Mutations in a minibinder against nucleoid-associated protein GYA57_11860

The target was the nucleoid-associated protein GYA57_11860 from Myxococcia.

Target sequence: MTKPGRGFTGGFAEFQRQAMRIQRKLETLQEELKTRQQEATVGGGKVTAVVSGGKEVVSVRIDPSMLKPEEAEMLQDMVVSAVNAALKKVDEMIDAETNKITGGLKIPGLT

Starting binder sequence: SFFERIVEILENEVKTKEELIKALKELIEEAKKMPRSPLTLLLEKVAKMPLMMLEMNEYISEDDLQSMIKFAVFMIKLYIKLLEENQ

Predicted complex (target, then binder):
């Protein structure tokens, strides 16, 4: 028994064309994201990290109260945590902005 | 590089649905290791959609299989070119 496909013959070609149109928009988005930043603070404000959408660490601010030799190990842990938290926010921003553009990609036959 | 190797596999070695599924899964896993960007997310998405189509359908025509292979190769080659331009 032969059934018509769910648009397979022409459906994947349309998906390909959609993906190509979207790629140009995502190239522009990727450049724009490099100028955007995300910030994360840990330790109740003791350490703040700023990371760009290009995944570069822009700055780290440290409360002077943490600049003591006996606090060095805790400070190092807080810096790592702040940077990783800011990077996670950048990833979430990239996901959200990318999904606004790629939300138009549709699997043929599945709407 | 990995991406150049996967292109060669797709062009010369993949003949069946199961082989394409394996190659697409490898592509997706490697793309996840890369720094998150709009283009790597697109690469993941364009690989996941053919993979879903292959897994949802027991039968895929040879023409559709070849179209999926060609598209995957095209997207990977374009991605490689964009990486080289950003270096």
């Amino acid at each position: 028994m032969t059934k018509p496909g769910r648009g397979f013959t022409g459906g994947f070609a349309e998906f390909q064309r959609q993906a190509m149109r979207i790629q140009r928009k995502l190239e522009t988005l990727q450049e724009e994201l490099k100028t955007r930043q995300q910030e994360a603070t840990v330790g109740g404000g003791k350490v703040t990290a700023v990371v760009s959408g290009g995944k570069e660490v822009v700055s780290v601010r440290i409360d002077p109260s943490m600049l003591k030799p006996e606090e060095a190990e805790m400070l190092q842990d807080m810096v790592v945590s702040a940077v990783n938290a800011a990077l996670k926010k950048v990833d979430e921003m990239i996901d959200a902005e990318t999904n606004k553009i790629t939300g138009g990609l549709k699997i043929p036959g599945l709407t | 590089s990995f991406f150049e190797r996967i292109v060669e596999i797709l062009e010369n070695e993949v003949k069946t649905k199961e082989e394409l599924i394996k190659a697409l899964k490898e592509l997706i896993e490697e793309a996840k290791k890369m720094p998150r960007s709009p283009l790597t997310l697109l690469l993941e998405k364009v690989a996941k959609m053919p993979l879903m189509m292959l897994e949802m359908n027991e039968y895929i025509s040879e023409d559709d299989l070849q179209s999926m292979i060609k598209f995957a190769v095209f997207m990977i080659k374009l991605y490689i070119k964009l990486l080289e331009e950003n270096q």

All structures and outcomes described here were computed from models of the binding interface, not measured.

1. P38N gave a predicted loss against the starting design, which served as the reference. The proline, in binder helix 3, had nestled among target L26, L29, Q30, L33 and I94. The asparagine candidate could not be placed reliably, so its contacts were unknown, but a polar amide probably suited this largely aliphatic patch poorly.

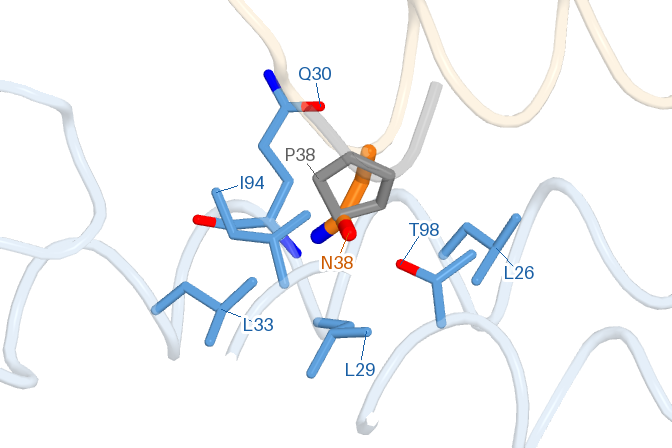
Binder P38N overlaid on the reference pose, with the old side chain gray, the new one orange, and target L26, L29, Q30, L33 and I94 blue. Throughout, dashed lines are the polar contacts of just the one model drawn; the discussion ignores those that don't recur across predictions.

2. P38L also brought a predicted loss, again without a trustworthy binding geometry. Since leucine is nonpolar, hydrophobicity alone did not seem to satisfy the patch around target L26 and I94. Proline's compact ring or its restraint of the backbone may have mattered, and it was retained.

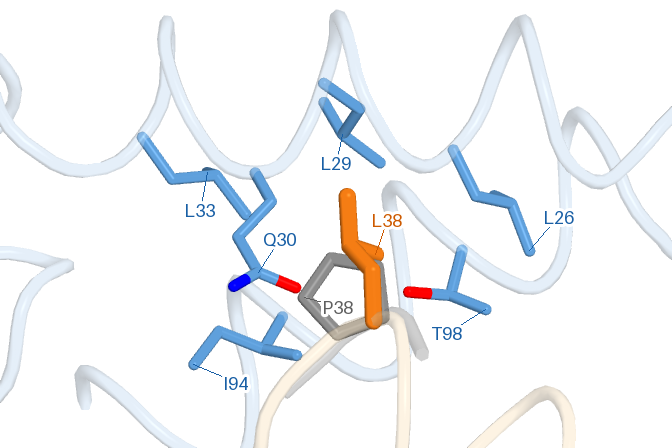
Binder P38L overlaid on the reference pose, beside target L26, L29, L33 and I94.

3. R36Y left the prediction essentially unchanged and was not adopted. In its binder loop, arginine had formed a backbone hydrogen bond to target K55 and a salt bridge with target D95. Tyrosine gave up both but still lay against target D91 and D95, suggesting that those polar bonds were dispensable.

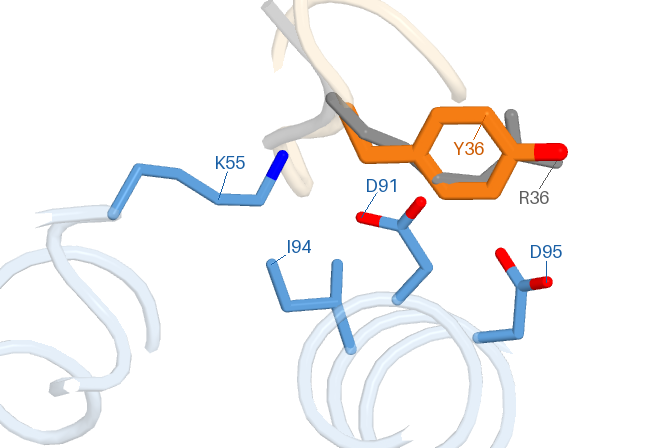
Binder R36Y with target K55, D91, I94 and D95.

4. With R36G, the result was a predicted loss. Glycine removed the side chain that had covered target D91 and D95, and the modelled complex was uncertain. Given that tyrosine was tolerated, the position probably needed some bulk, or a less flexible backbone than glycine allows.

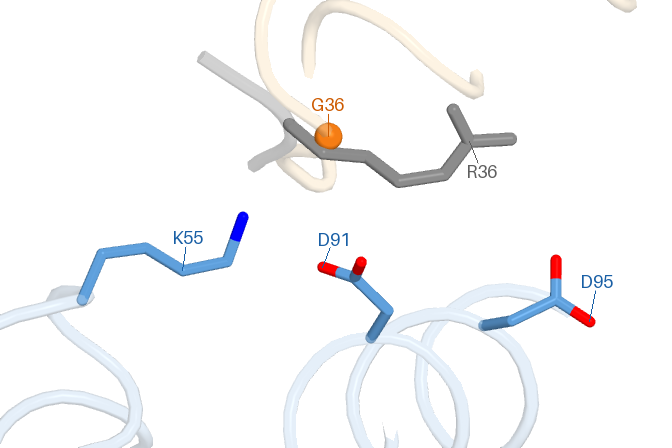
Binder R36G with target K55, D91 and D95.

5. M52W+S67F produced a predicted loss. Binder M52 had only grazed target I107 and L110, as binder S67 had target F12 and Q16. Large rings may have crowded these sites, but no dependable arrangement emerged, and the effects of the two mutations could not be separated.

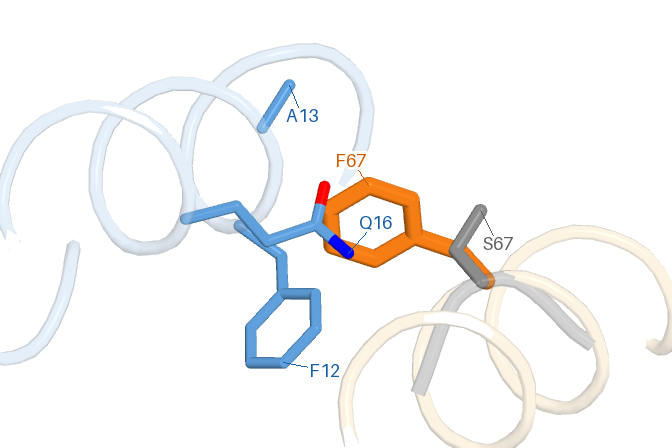
Binder S67F overlaid on the reference pose, near target F12, A13 and Q16.

6. D64A yielded a predicted gain and became the reference. The aspartate, in binder helix 4, had rested against target F8, whereas alanine made no consistent target contact. The benefit plausibly came from removing a charge beside an aromatic ring, or from alanine's stronger preference for a helix.

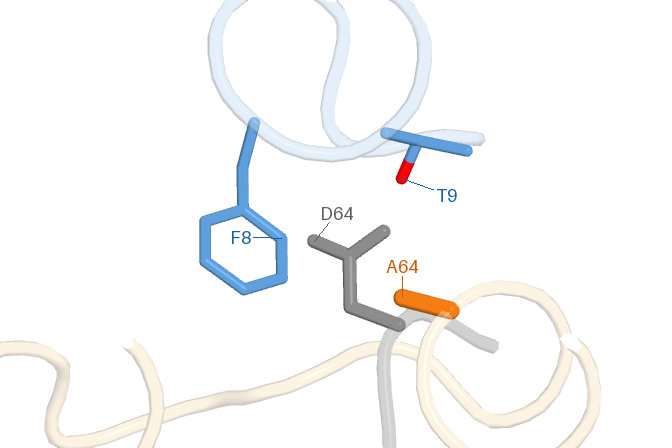
Binder D64A with target F8 and T9.

7. A predicted loss followed M49F, in binder helix 3. Methionine had touched target I107, while phenylalanine reached target F12, F15 and P108 as well. The wider contact did not explain the result, although a rigid ring may have fitted less comfortably than a flexible chain.

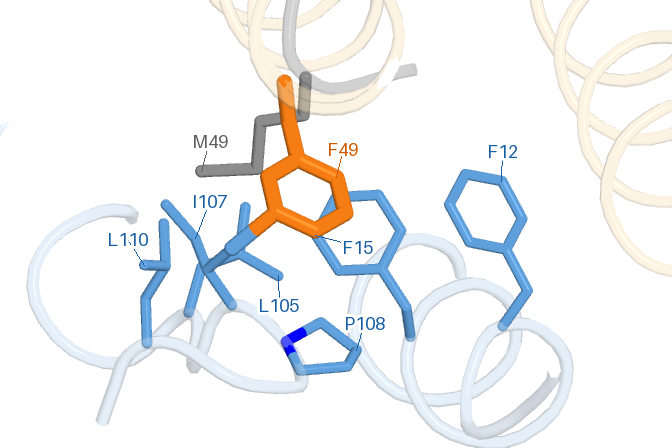
Binder M49F with target F12, F15, I107 and P108.

8. L39Q+L42F gave a large predicted gain, and both helix 3 mutations entered the reference. Binder L39 had lain against the charged target E27; glutamine lightly brushed target Q23, L26, E27 and Q30, a mostly polar surface that plausibly suited an amide. At binder position 42, phenylalanine kept the contact with target L26 and added A19, I22 and T102. This candidate alone could not show which mutation mattered.

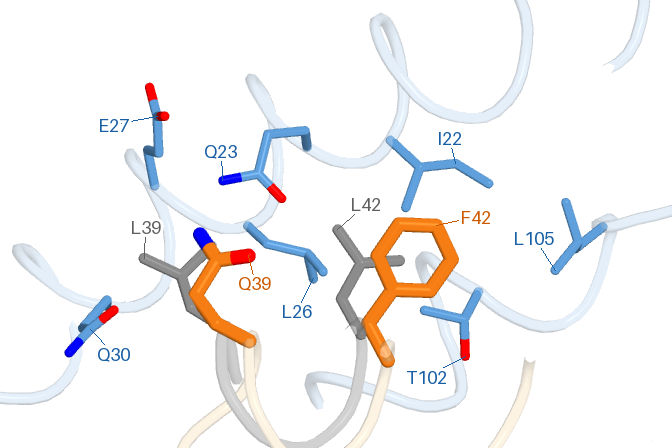
Binder L39Q+L42F with target I22, Q23, L26, E27, Q30 and T102.

9. A64P led to a predicted loss. Proline touched target T9, where alanine had lacked a steady partner, but binder F71 parted from target P108. Having no backbone amide hydrogen, proline may have disturbed this part of helix 4.

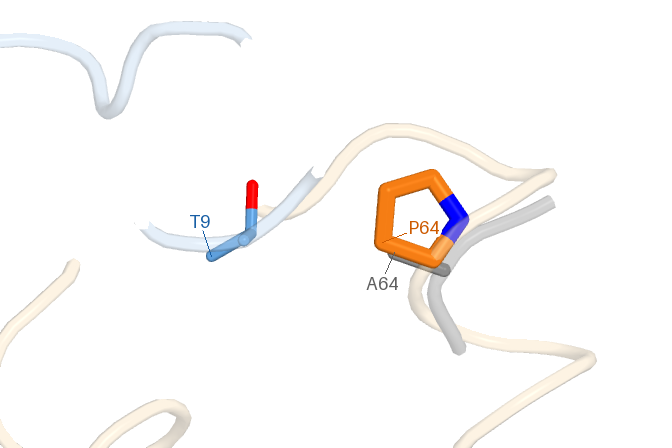
Binder A64P near target T9, with the earlier binder overlaid on the new pose.

10. For Q39Y, the prediction was a loss. Tyrosine pressed more firmly than glutamine on target L26, E27 and Q30, while binder L82 met target E27 and binder E85 came close to the same carboxylate. Repulsion between the acids, or covering a charge with nonpolar groups, could have outweighed the added contact.

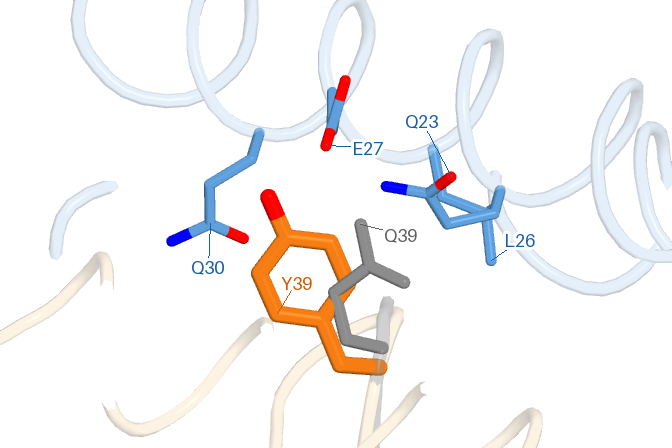
Binder Q39Y with target Q23, L26, E27 and Q30.

11. P38E+F42L caused a large predicted loss, with no reliable placement on the target. The pair removed both the proline facing target L29, L33 and I94 and the ring facing target A19, I22 and T102. A charge in the proline's nonpolar site was a plausible cause, though the pairing left this unproven.

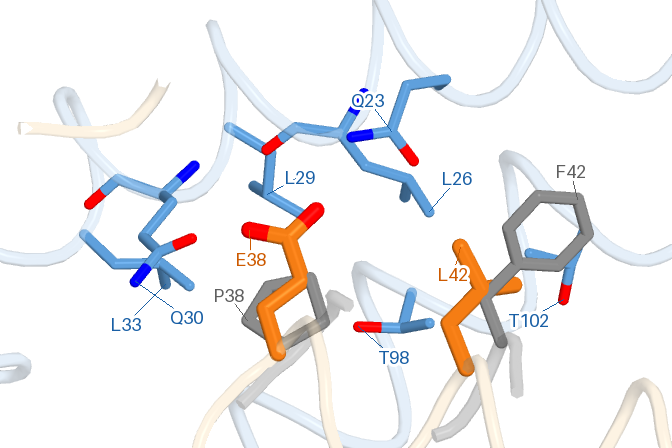
Binder P38E+F42L overlaid on the reference pose, near target L26, L29, L33 and T102.

12. F42L alone was predicted to be neutral, and the reference kept phenylalanine. Leucine still reached target I22, L26 and T102, while binder M75 took up the contact with target A19. This tolerance pointed to L39Q as the main source of the gain in candidate 8, and to P38E as the main source of the loss in candidate 11.

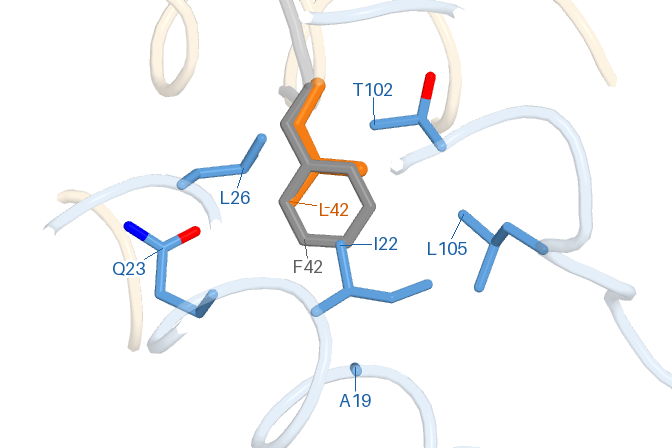
Binder F42L with target A19, I22, L26 and T102.

13. I60Q made no appreciable difference to the prediction and was set aside. Neither residue at this binder loop position held a persistent target contact, which probably explained why a polar side chain could replace a nonpolar one.

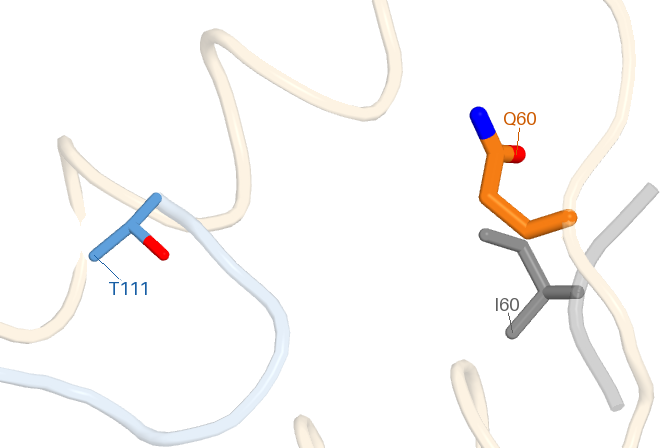
Binder I60Q with target T111.

14. F74M resulted in a predicted loss. From binder helix 4, phenylalanine had spanned target F12, F15, Q16 and M20; methionine retained only M20. The binder settled differently, its L41, K70 and F71 leaving target I94, F12 and I107, respectively. New contacts from binder F42, K45 and M49 apparently did not compensate.

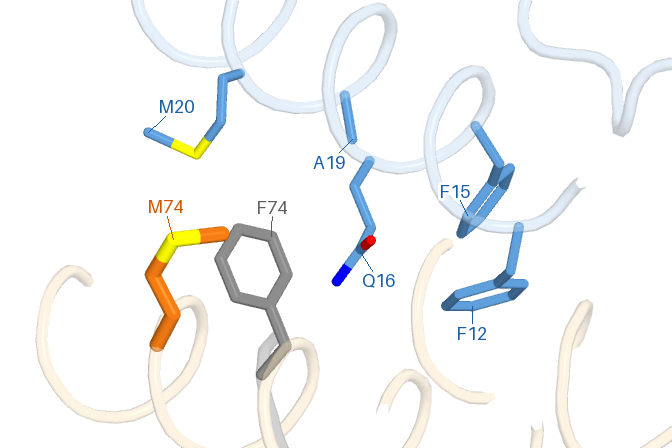
Binder F74M with target F12, F15, Q16 and M20.

15. A64V+F74W incurred a large predicted loss. Valine reached target F8, but tryptophan kept only target M20 among phenylalanine's partners, and the binder moved, shedding the same contacts elsewhere as in candidate 14. The resemblance suggested that phenylalanine's shape suited position 74, although valine, a weak helix former, may have shared the cost.

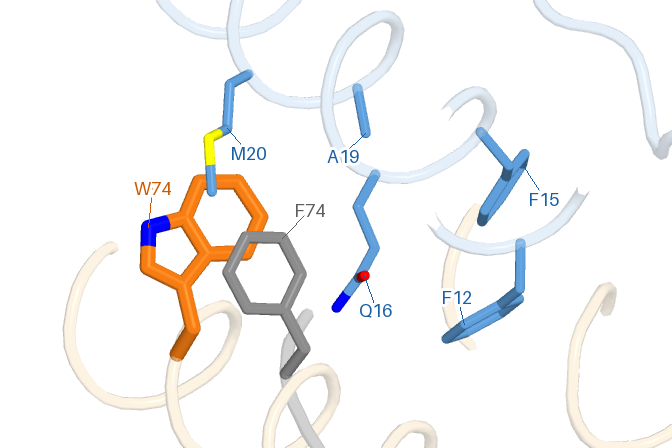
Binder F74W with target F12, F15, Q16 and M20.

16. P50M delivered a predicted gain and was carried into the reference. Proline had scarcely reached target I107, whereas methionine lay against the rings of target F12 and F15. As the binder repositioned, its F42 gained target Q23 and L105 and its K45 hydrogen-bonded to the backbone of target T102. Binder K70 meanwhile left target F12, and binder F71 left target I107 and P108. Better coverage of the rings and removal of a proline from within helix 3 may both have helped.

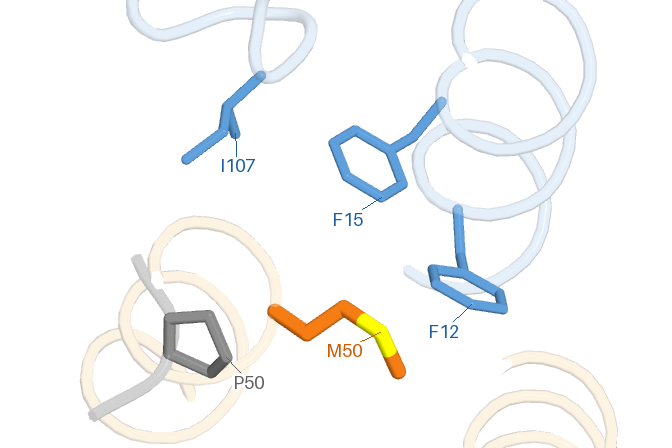
Binder P50M with target F12, F15 and I107.

17. A large predicted loss accompanied Q39E+M49N. Glutamate leaned on target Q30 and put a negative charge at a position earlier seen beside target E27. Asparagine kept target F15 and I107 but lost methionine's reach to L105 and K106, and binder L41 separated from target D95. Either charge repulsion or a polar amide in nonpolar surroundings could have been responsible.

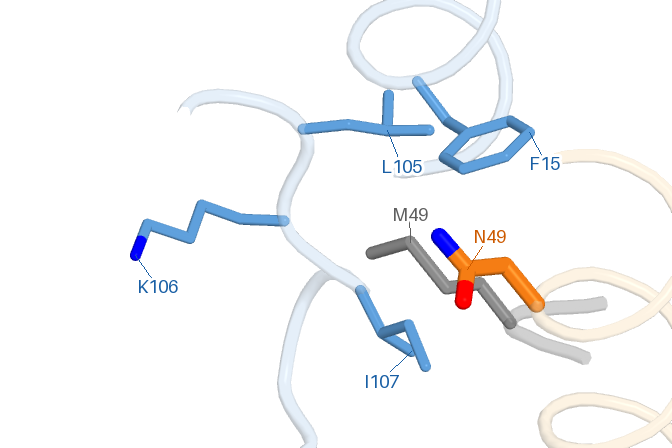
Binder M49N with target F15, L105, K106 and I107.

18. M56W came out about level with the reference in prediction and was not kept. Methionine, at the end of binder helix 3, had touched target L110; tryptophan found no stable partner, and binder M68 lost target F8. These contacts therefore seemed to contribute little.

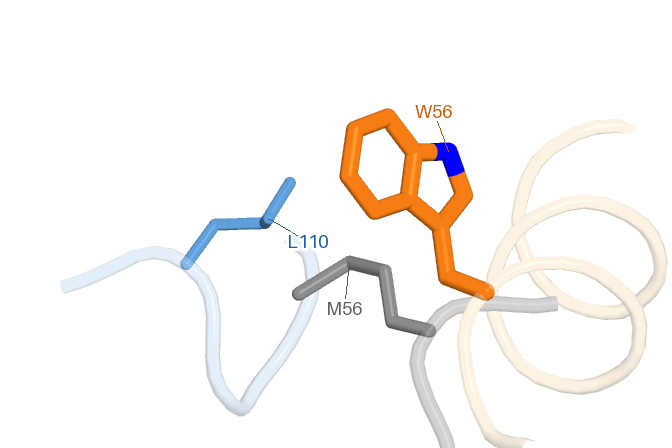
Binder M56W with target L110.

19. M52W+F71L showed neither a predicted gain nor a loss, so the reference stood. Tryptophan added target L110 to methionine's contact with target I107, and leucine preserved phenylalanine's contacts with target F12, F15, Q16 and A19. Binder K45 and M56 no longer lay against target T102 and L110, respectively. The result cast some suspicion on S67F in candidate 5, although the background differed and opposing effects could have cancelled here.

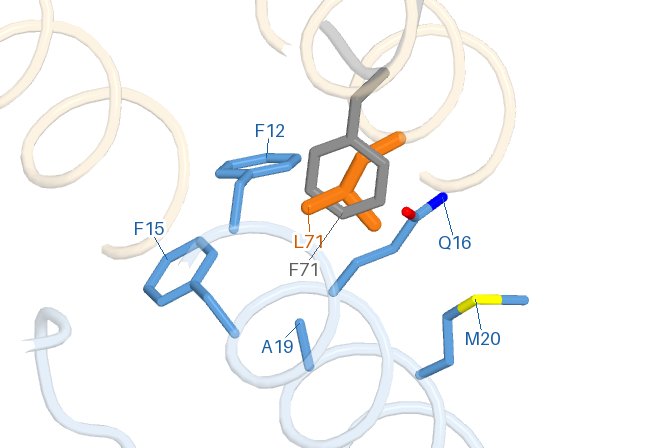
Binder F71L with target F12, F15, Q16 and A19.

The best design overall was candidate 16, which carried L39Q+L42F+P50M+D64A. It showed a large predicted gain over the start, and its interface was modelled with confidence.

Final binder sequence: SFFERIVEILENEVKTKEELIKALKELIEEAKKMPRSPQTLFLEKVAKMMLMMLEMNEYISEDALQSMIKFAVFMIKLYIKLLEENQ

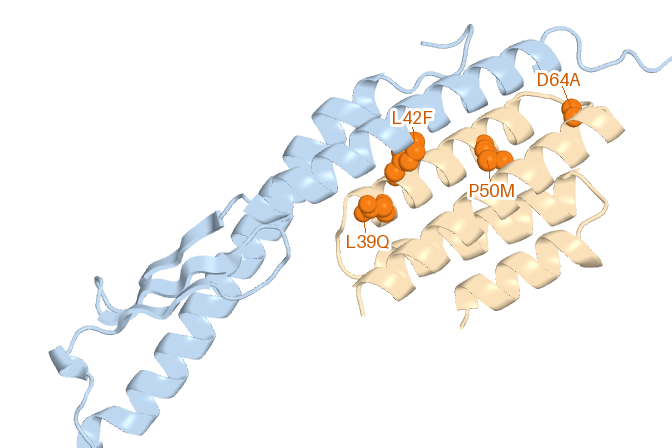
The final complex, with the target pale blue, the binder pale orange and the side chains that differ from the start as orange spheres.

The predictions favored a largely nonpolar face on binder helices 3 and 4. At one end, binder P38 fitted among target L26, L29, L33 and I94, supported by binder L41 and by phenylalanine or leucine at 42. At the other, binder M49, M50, M53 and F71 covered the region around target F8, F12, F15 and I107, with binder F74 against target M20. Methionine was preferred at binder positions 49 and 50, and phenylalanine at 74.

Around that face, the predictions favored a neutral, polar glutamine at binder position 39, a small alanine at 64, and a substantial side chain, arginine or tyrosine, at 36. They disfavored replacing binder P38 or F74, and also glycine at 36, leucine or tyrosine at 39, phenylalanine at 49, proline at 50 or 64, and aspartate at 64. The pairs Q39E+M49N and M52W+S67F were likewise best avoided, whereas positions 56 and 60 tolerated the changes tried. Matching the local shape and polarity appeared to count for more than touching additional target residues.